Client: The target is thioredoxin from Methylophilus sp.

Target sequence: MRRFFCKDALIEATNTHIHPEENHMKPFLLSALLLFSSLAQAEVTPFNAAEFDQKMKAGEAMVVAAHAPWCPTCRAQKPLLKALSLQPEYQALTIYEIDFDSQKTVLAGLKINRQSTIVAFKHGKEVSRSIGATSTSAIASVLKATE

Starting minibinder: QSARRRIIGIAEYFLEQPEPPPRDVRRGLLEIFRRALPDNDGELSDADVAELRRLIEGLYDADKETYFSLMRQIRRVALRQ

Modelled complex:
Amino acid sequence: MRRFFCKDALIEATNTHIHPEENHMKPFLLSALLLFSSLAQAEVTPFNAAEFDQKMKAGEAMVVAAHAPWCPTCRAQKPLLKALSLQPEYQALTIYEIDFDSQKTVLAGLKINRQSTIVAFKHGKEVSRSIGATSTSAIASVLKATE
Amino acid sequence: QSARRRIIGIAEYFLEQPEPPPRDVRRGLLEIFRRALPDNDGELSDADVAELRRLIEGLYDADKETYFSLMRQIRRVALRQ
Repeated sequence: MRRFFCKDALIEATNTHIHPEENHMKPFLLSALLLFSSLAQAEVTPFNAAEFDQKMKAGEAMVVAAHAPWCPTCRAQKPLLKALSLQPEYQALTIYEIDFDSQKTVLAGLKINRQSTIVAFKHGKEVSRSIGATSTSAIASVLKATE
Repeated sequence: QSARRRIIGIAEYFLEQPEPPPRDVRRGLLEIFRRALPDNDGELSDADVAELRRLIEGLYDADKETYFSLMRQIRRVALRQ
């Protein structure tokens, strides 16, 4: 029972002392602080359907990228998407990575038929789409549609 | 985020990769780095900007060992303040 392993650890934390684990497991408080501190989340993150649906309903700007590890074009796209996501104009932009092999229902719902497809959304609708883009300007052109 | 922190974030991402990217990807990366430098809001000294520019421009033709050395130096110069 995985929860009971966590419960055993909690019992240890309460019984064994914050000090003697010595080591100043400042980390117990740091775990809580880590939940607060990473608000600059302008990076590629795994697709989450509940979050995507909430953001779509709210009209928030989003991008999805269909990625397969075996796809050379996808491997070229991913580092450029990451680097672009750190630029000031995109720091509030959520970029979801859809696993092309395991998330076929998501792909079908978004009418994505090919790996390396990047789709941008704003105001509750698709505003740009590209397949196979590997230059910074081509990828940025899709992201710019969310501005 | 500041330009300094964006440069650090990019460098850290590429240092986590097991191999340097191919040259087509490096061309795109250089474009992104070059754009970040003028946008630095005074956080980086002129000397640090010049050094970062020199290091960034070395990435395109670098072999694996030189590429990672340059990327570590980019991170180090950006962290210096």

Consultant: Every structure and change in binding described here is predicted, not measured.

Client: Binder Glu31, in helix 2, only grazes target Thr136. Is glutamate 31 to phenylalanine good or bad for binding?

Consultant: Bad; predicted binding is far worse. The variant has no reliable placement on the target, so its contacts cannot tell us why.

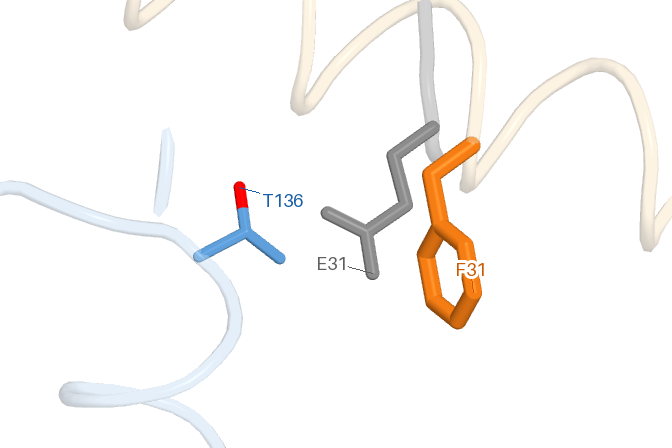
Glutamate 31 to phenylalanine beside target Thr136, with the old side chain gray, the new one orange and the target blue. Here and below, any dashes link polar atoms that lie close in one sampled model; the text counts only contacts that most of the models share.

Client: Binder Leu29, in helix 2, lightly brushes target Leu80 and Thr136. Will leucine 29 to proline let the binder engage more strongly?

Consultant: No, far less strongly in the prediction, with no clear bound arrangement. Proline lacks the backbone hydrogen a helix relies on, so it may distort helix 2.

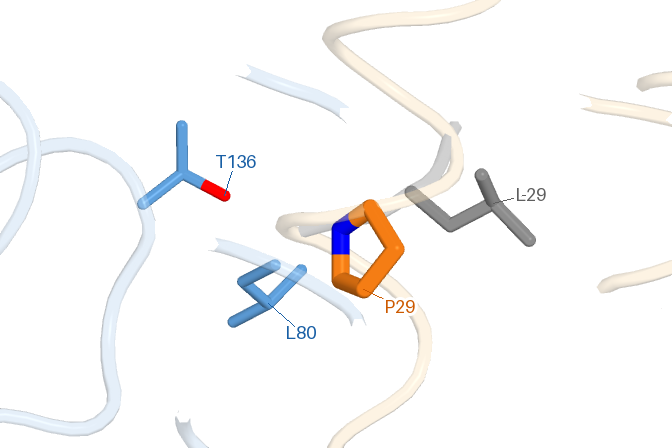
Leucine 29 to proline, with the variant overlaid on the earlier pose near target Leu80 and Thr136.

Client: Binder Arg35, in helix 2, forms a salt bridge with target Glu89. Does arginine 35 to methionine damage binding?

Consultant: It doesn't; predicted binding is stable. Methionine makes no lasting target contact, suggesting that the bridge adds little. The starting design remains the running best.

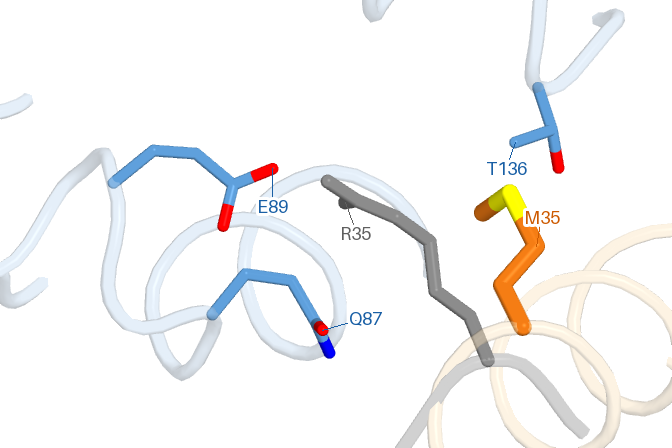
Arginine 35 to methionine, with target Gln87, Glu89 and Thr136.

Client: Binder Gln1, in the opening loop, rests against target Gln91 and makes a backbone hydrogen bond to it. Does the glutamine 1 to serine variant outperform the running best?

Consultant: It does in the prediction, and the replacement is carried forward. Serine only skims target Pro88, so added contact doesn't explain the gain. A short side chain may be easier to accommodate here.

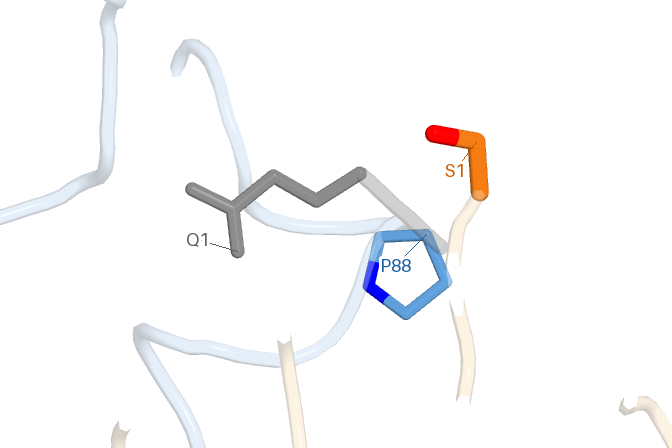
Glutamine 1 to serine near target Pro88, with the old binder overlaid on the new pose.

Client: Binder Arg53, in helix 3, has no consistent contact with the target. Is arginine 53 to lysine good or bad?

Consultant: Bad; modelled binding is worse. Lysine keeps the charge and likewise makes no lasting contact, so the interface offers no explanation.

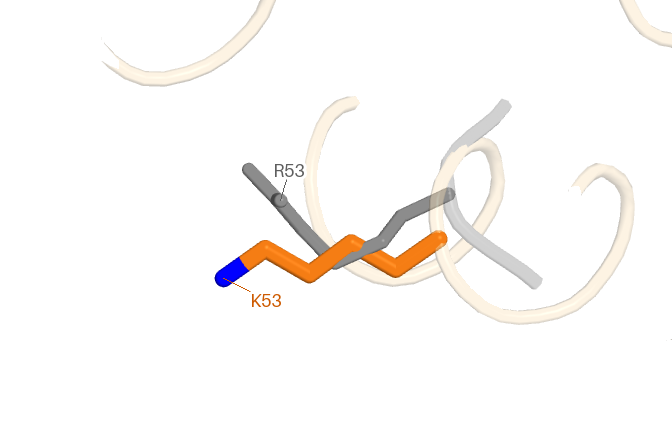
Arginine 53 to lysine, with no target residue near enough to draw.

Client: Binder Phe14, in helix 1, lies against target Pro79. Will phenylalanine 14 to leucine make the binder engage more strongly?

Consultant: Yes, far more strongly by prediction, and this becomes the running best. Leucine only grazes Pro79, but binder Leu29 now settles against target Leu80, and binder Ser1 hydrogen-bonds to target Gln91. Binder Ile10 loses its packing with target Leu86. Removing the bulky ring may let helix 2 seat better.

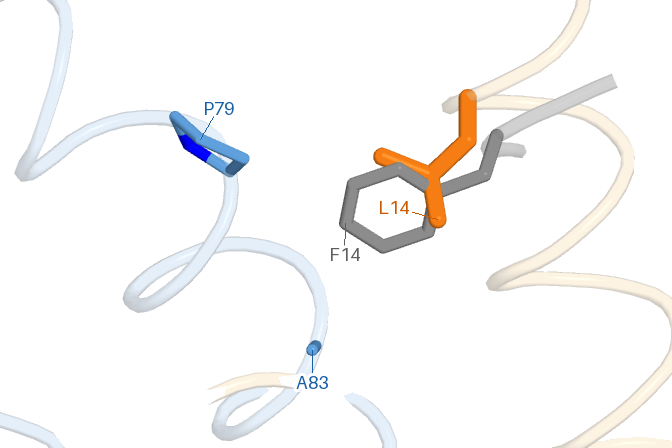
Phenylalanine 14 to leucine, with target Pro79 and Ala83.

Client: Binder Val25, in helix 2, nestles among target Ala76, Pro79 and Leu80. Assess whether valine 25 to isoleucine damages binding.

Consultant: It does; predicted binding suffers greatly. Isoleucine keeps Ala76 and Leu80, loses Pro79 and reaches target Thr134. The site seems closely fitted to valine, so even one extra carbon may shift the packing.

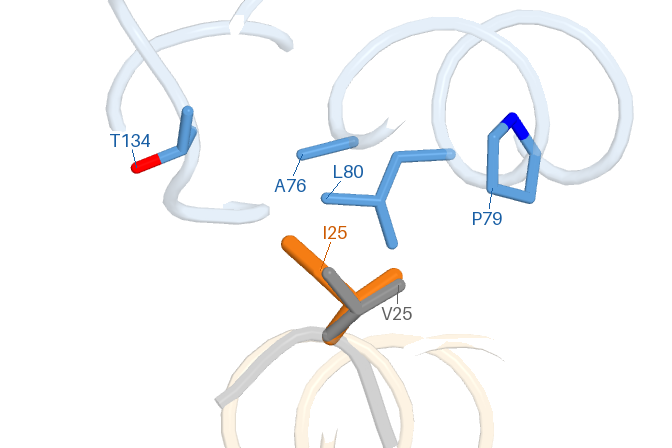
Valine 25 to isoleucine, with target Ala76, Pro79, Leu80 and Thr134.

Client: Binder Ser1 now hydrogen-bonds to target Gln91. Is it correct that serine 1 to glutamate outperforms the running best?

Consultant: Incorrect; it is predicted to underperform by a wide margin. Glutamate lies against Gln91 with a backbone hydrogen bond, as the original glutamine does. Both longer residues fare worse than serine, which suggests that this arrangement is unhelpful. The negative charge may add a penalty.

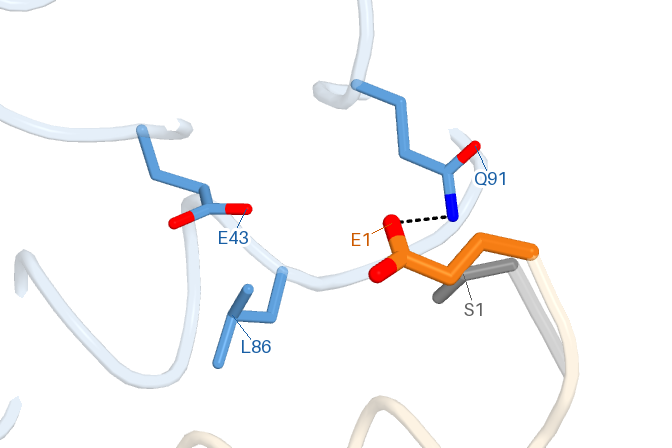
Serine 1 to glutamate, with target Glu43, Leu86 and Gln91.

Client: Binder Arg6, in helix 1, stretches along target Leu86, Gln87 and Pro88. Good or bad for binding: arginine 6 to leucine?

Consultant: Bad, with a large predicted loss. Leucine keeps Leu86 and Gln87 but misses Pro88, and binder Ser1 loses its bond to target Gln91. Leucine may lack the reach and polar tip that suit this junction of helix and loop.

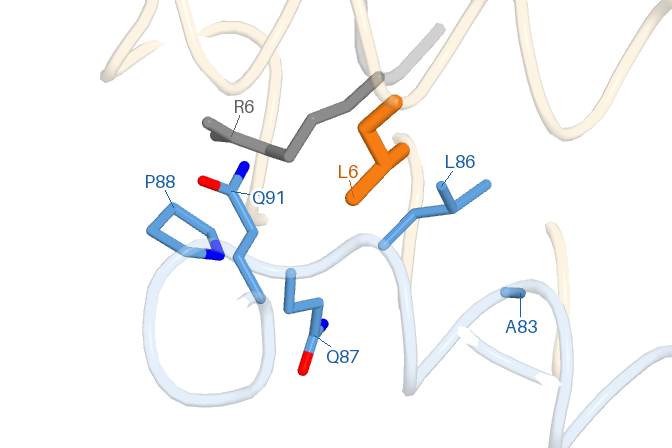
Arginine 6 to leucine, with target Leu86, Gln87, Pro88 and Gln91.

Client: Binder Leu29 now sits against target Leu80. Will leucine 29 to methionine strengthen engagement?

Consultant: No, it is expected to be much weaker, and no dependable bound structure emerges. Methionine is also hydrophobic, so leucine's compact, branched shape may be what matters.

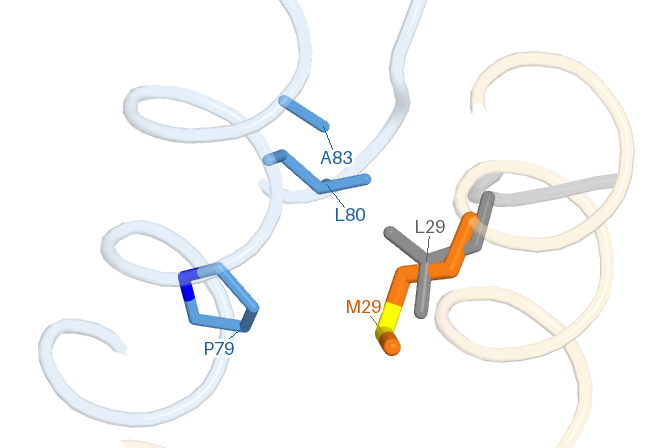
Leucine 29 to methionine, with target Pro79, Leu80 and Ala83.

Client: Binder Pro38, in helix 2, makes no sustained target contact. Does proline 38 to alanine harm binding?

Consultant: It doesn't; predicted binding improves, and Ala38 joins Ser1 and Leu14 in the running best. Alanine makes no lasting contact either. Binder Ser1 loses its bond to target Gln91, and binder Ile32 its packing with target Gln87, so the contacts don't explain the gain. Alanine may simply suit the helix better.

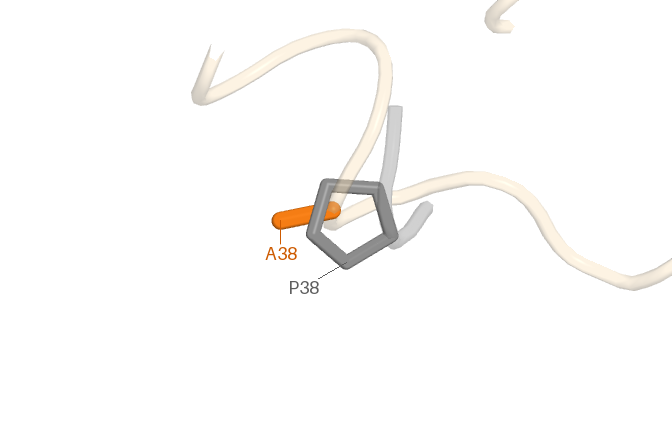
Proline 38 to alanine, with no target residue close enough to show.

Client: Binder Arg6 still lies along target Leu86, Gln87 and Pro88. Does the arginine 6 to lysine variant beat the running best?

Consultant: No, its computed binding falls far short. Lysine touches the same residues, and binder Ile10 even regains target Leu86, so lost contacts aren't the explanation. Positive charge alone seems insufficient; arginine's broad, flat guanidinium group may fit this surface better.

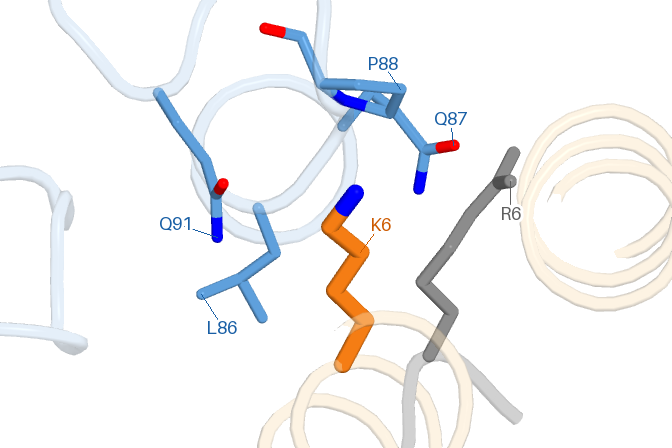
Arginine 6 to lysine, with target Leu86, Gln87, Pro88 and Gln91.

Client: Binder Leu29 now presses against both Pro79 and Leu80 of the target. Is leucine 29 to phenylalanine good or bad?

Consultant: Bad; predicted binding drops sharply. The ring keeps both contacts and adds target Ala83, while binder Glu31 meets target Thr136. Binder Arg6 leaves target Leu86, hydrogen-bonds to target Gln87 and takes over the salt bridge to target Glu89 from binder Arg35. The extra bulk probably forces a poorer overall fit, despite the new contacts.

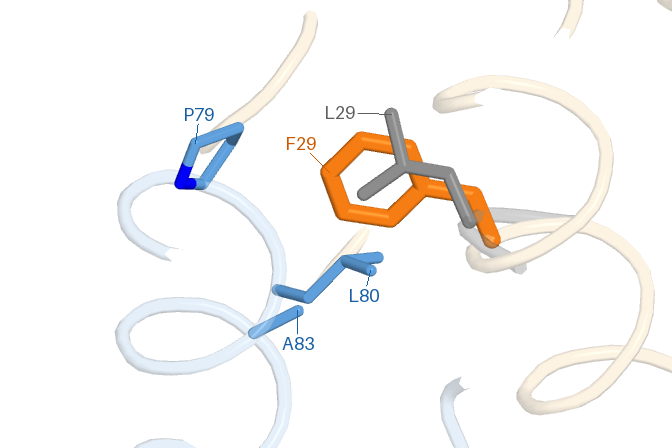
Leucine 29 to phenylalanine, with target Pro79, Leu80 and Ala83.

Client: Binder Arg35 leans on target Gln87 and pairs with target Glu89. Will arginine 35 to lysine let the binder hold on more strongly?

Consultant: No, about as strongly in the prediction, so arginine stays. Lysine keeps Gln87 and loses the salt bridge. As with methionine, the bridge looks dispensable, perhaps because water competes well for these charges.

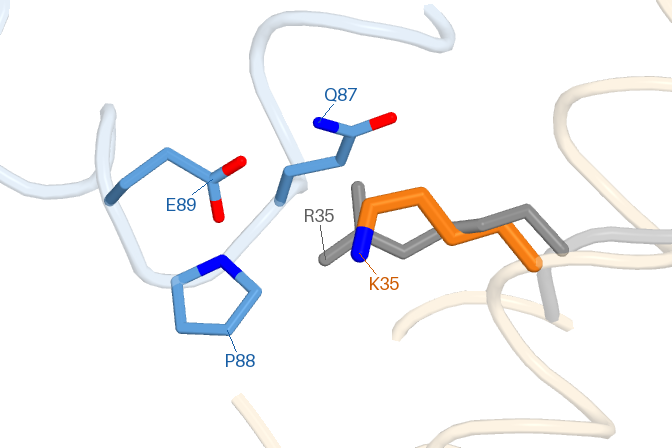
Arginine 35 to lysine, with target Gln87, Pro88 and Glu89.

Client: Binder Tyr13, in helix 1, covers target Pro79 and Lys82. Assess whether tyrosine 13 to glutamine damages binding.

Consultant: It does; modelled binding suffers badly. Glutamine touches both residues and hydrogen-bonds to the Pro79 backbone, while binder Arg35 gains a hydrogen bond to target Gln87. These bonds apparently cannot replace an aromatic face against proline's ring and lysine's carbon chain.

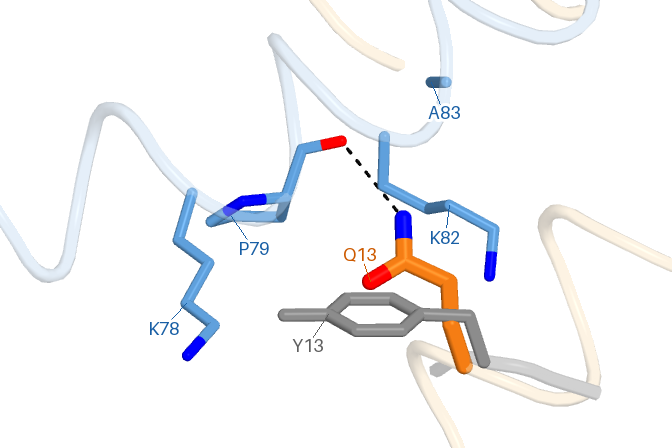
Tyrosine 13 to glutamine, with target Lys78, Pro79, Lys82 and Ala83.

Client: Back to binder Arg6, against target Leu86, Gln87 and Pro88. Is it correct that arginine 6 to phenylalanine outperforms the running best?

Consultant: Incorrect; it is predicted to do far worse. The ring sits on target Ala83 and Leu86, leaving the loop. Binder Ile10 gains target Lys82 and binder Ile32 regains target Gln87, but binder Leu29 loses target Pro79. Taken with leucine and lysine, this suggests that the site needs arginine's particular combination of length and tip.

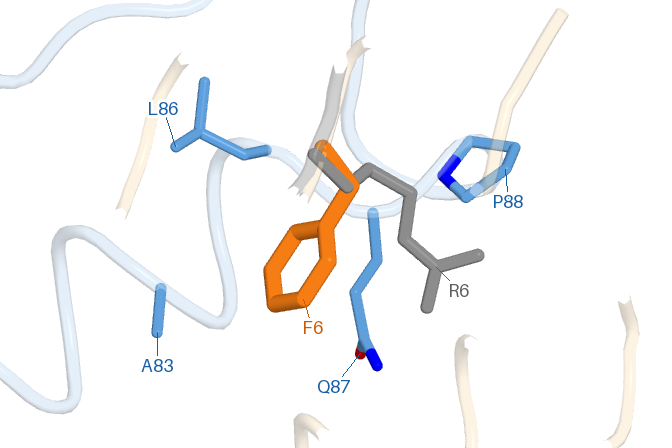
Arginine 6 to phenylalanine, with target Ala83, Leu86, Gln87 and Pro88.

Client: With binder Leu29 resting on target Pro79 and Leu80, is leucine 29 to tyrosine good or bad?

Consultant: Bad; expected binding is much poorer, and the binder finds no convincing position. As with phenylalanine, the ring is probably too large for the space.

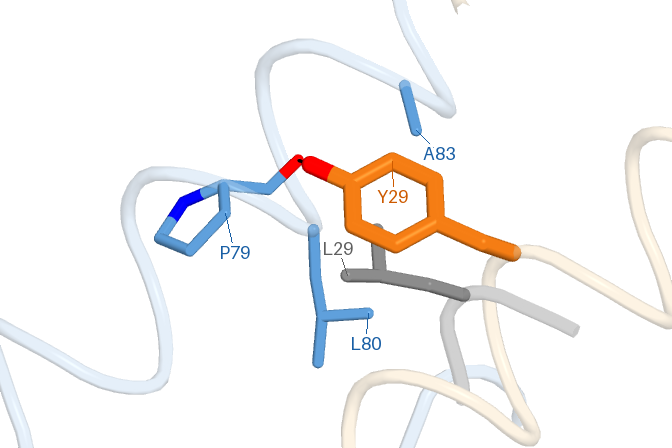
Leucine 29 to tyrosine, with target Pro79, Leu80 and Ala83.

Client: Binder Tyr13 lies over target Pro79 and Lys82. Will tyrosine 13 to alanine let the binder engage more strongly?

Consultant: No, less strongly by prediction. Alanine keeps only Lys82. Binder Leu14 moves against Pro79, and binder Arg35 hydrogen-bonds to target Gln87. Meanwhile binder Arg6, Val25 and Leu29 lose their packing with target Gln87, Ala76 and Pro79, respectively. The ring seems to help seat the wider interface. The loss is milder than with glutamine, perhaps because alanine puts no polar group against a nonpolar surface.

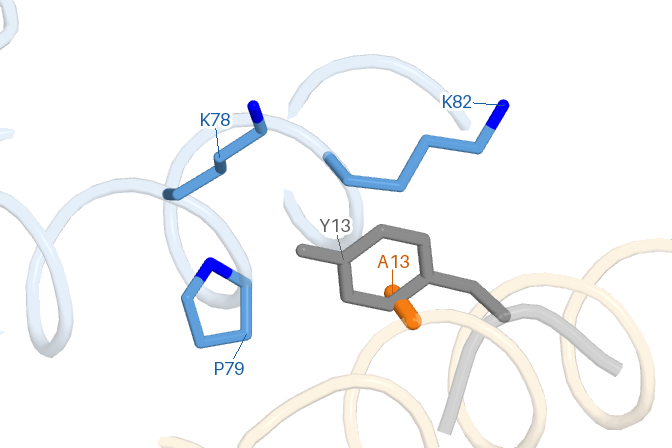
Tyrosine 13 to alanine, with target Lys78, Pro79 and Lys82.

Client: Which design is best overall?

Consultant: The one combining glutamine 1 to serine, phenylalanine 14 to leucine and proline 38 to alanine. It is predicted to bind far better than the start, and its interface is modelled with confidence.

Final sequence: SSARRRIIGIAEYLLEQPEPPPRDVRRGLLEIFRRALADNDGELSDADVAELRRLIEGLYDADKETYFSLMRQIRRVALRQ

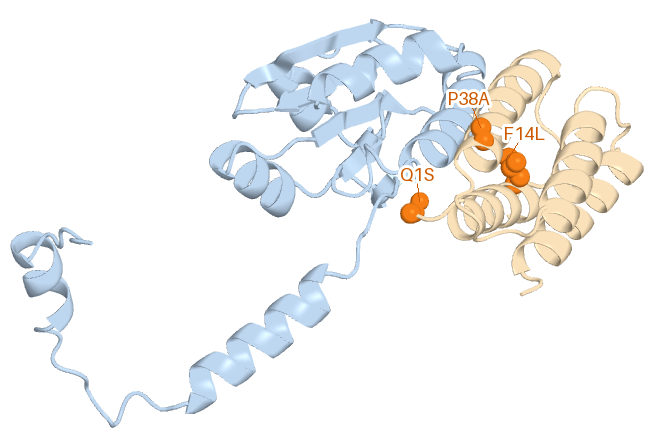
The whole final complex, with the target pale blue, the binder pale orange and the side chains that differ from the start as orange spheres.

Client: What does this target want from a binder?

Consultant: The predictions favor closely sized aliphatic side chains against the target's helical stretch from Ala76 to Leu86. From binder helix 2, Val25 meets target Ala76 and Leu80, Leu29 meets target Pro79 and Leu80, and Ile32 meets target Ala83, Leu84 and Thr136. Binder Gly28 adds a backbone hydrogen bond to Thr136.

In binder helix 1, they favor aromatic Tyr13 over target Pro79 and Lys82, Arg6 along target Leu86, Gln87 and Pro88, and leucine over phenylalanine at position 14. Binder Ile10 rests on target Ala83, though, like Gly28 and Ile32, it is never varied. Elsewhere in the binder they favor small, polar Ser1, which ends up hydrogen-bonded to the backbone of target Leu86, along with Ala38 and Arg53, which lack lasting target contacts. Position 35 tolerates methionine or lysine.

They argue against enlarging Val25, putting proline, methionine or an aromatic ring at 29, removing the ring at 13, placing glutamate at 1, or replacing Arg6, even with lysine. Here, predicted binding appears to depend more on side-chain fit than on extra contacts.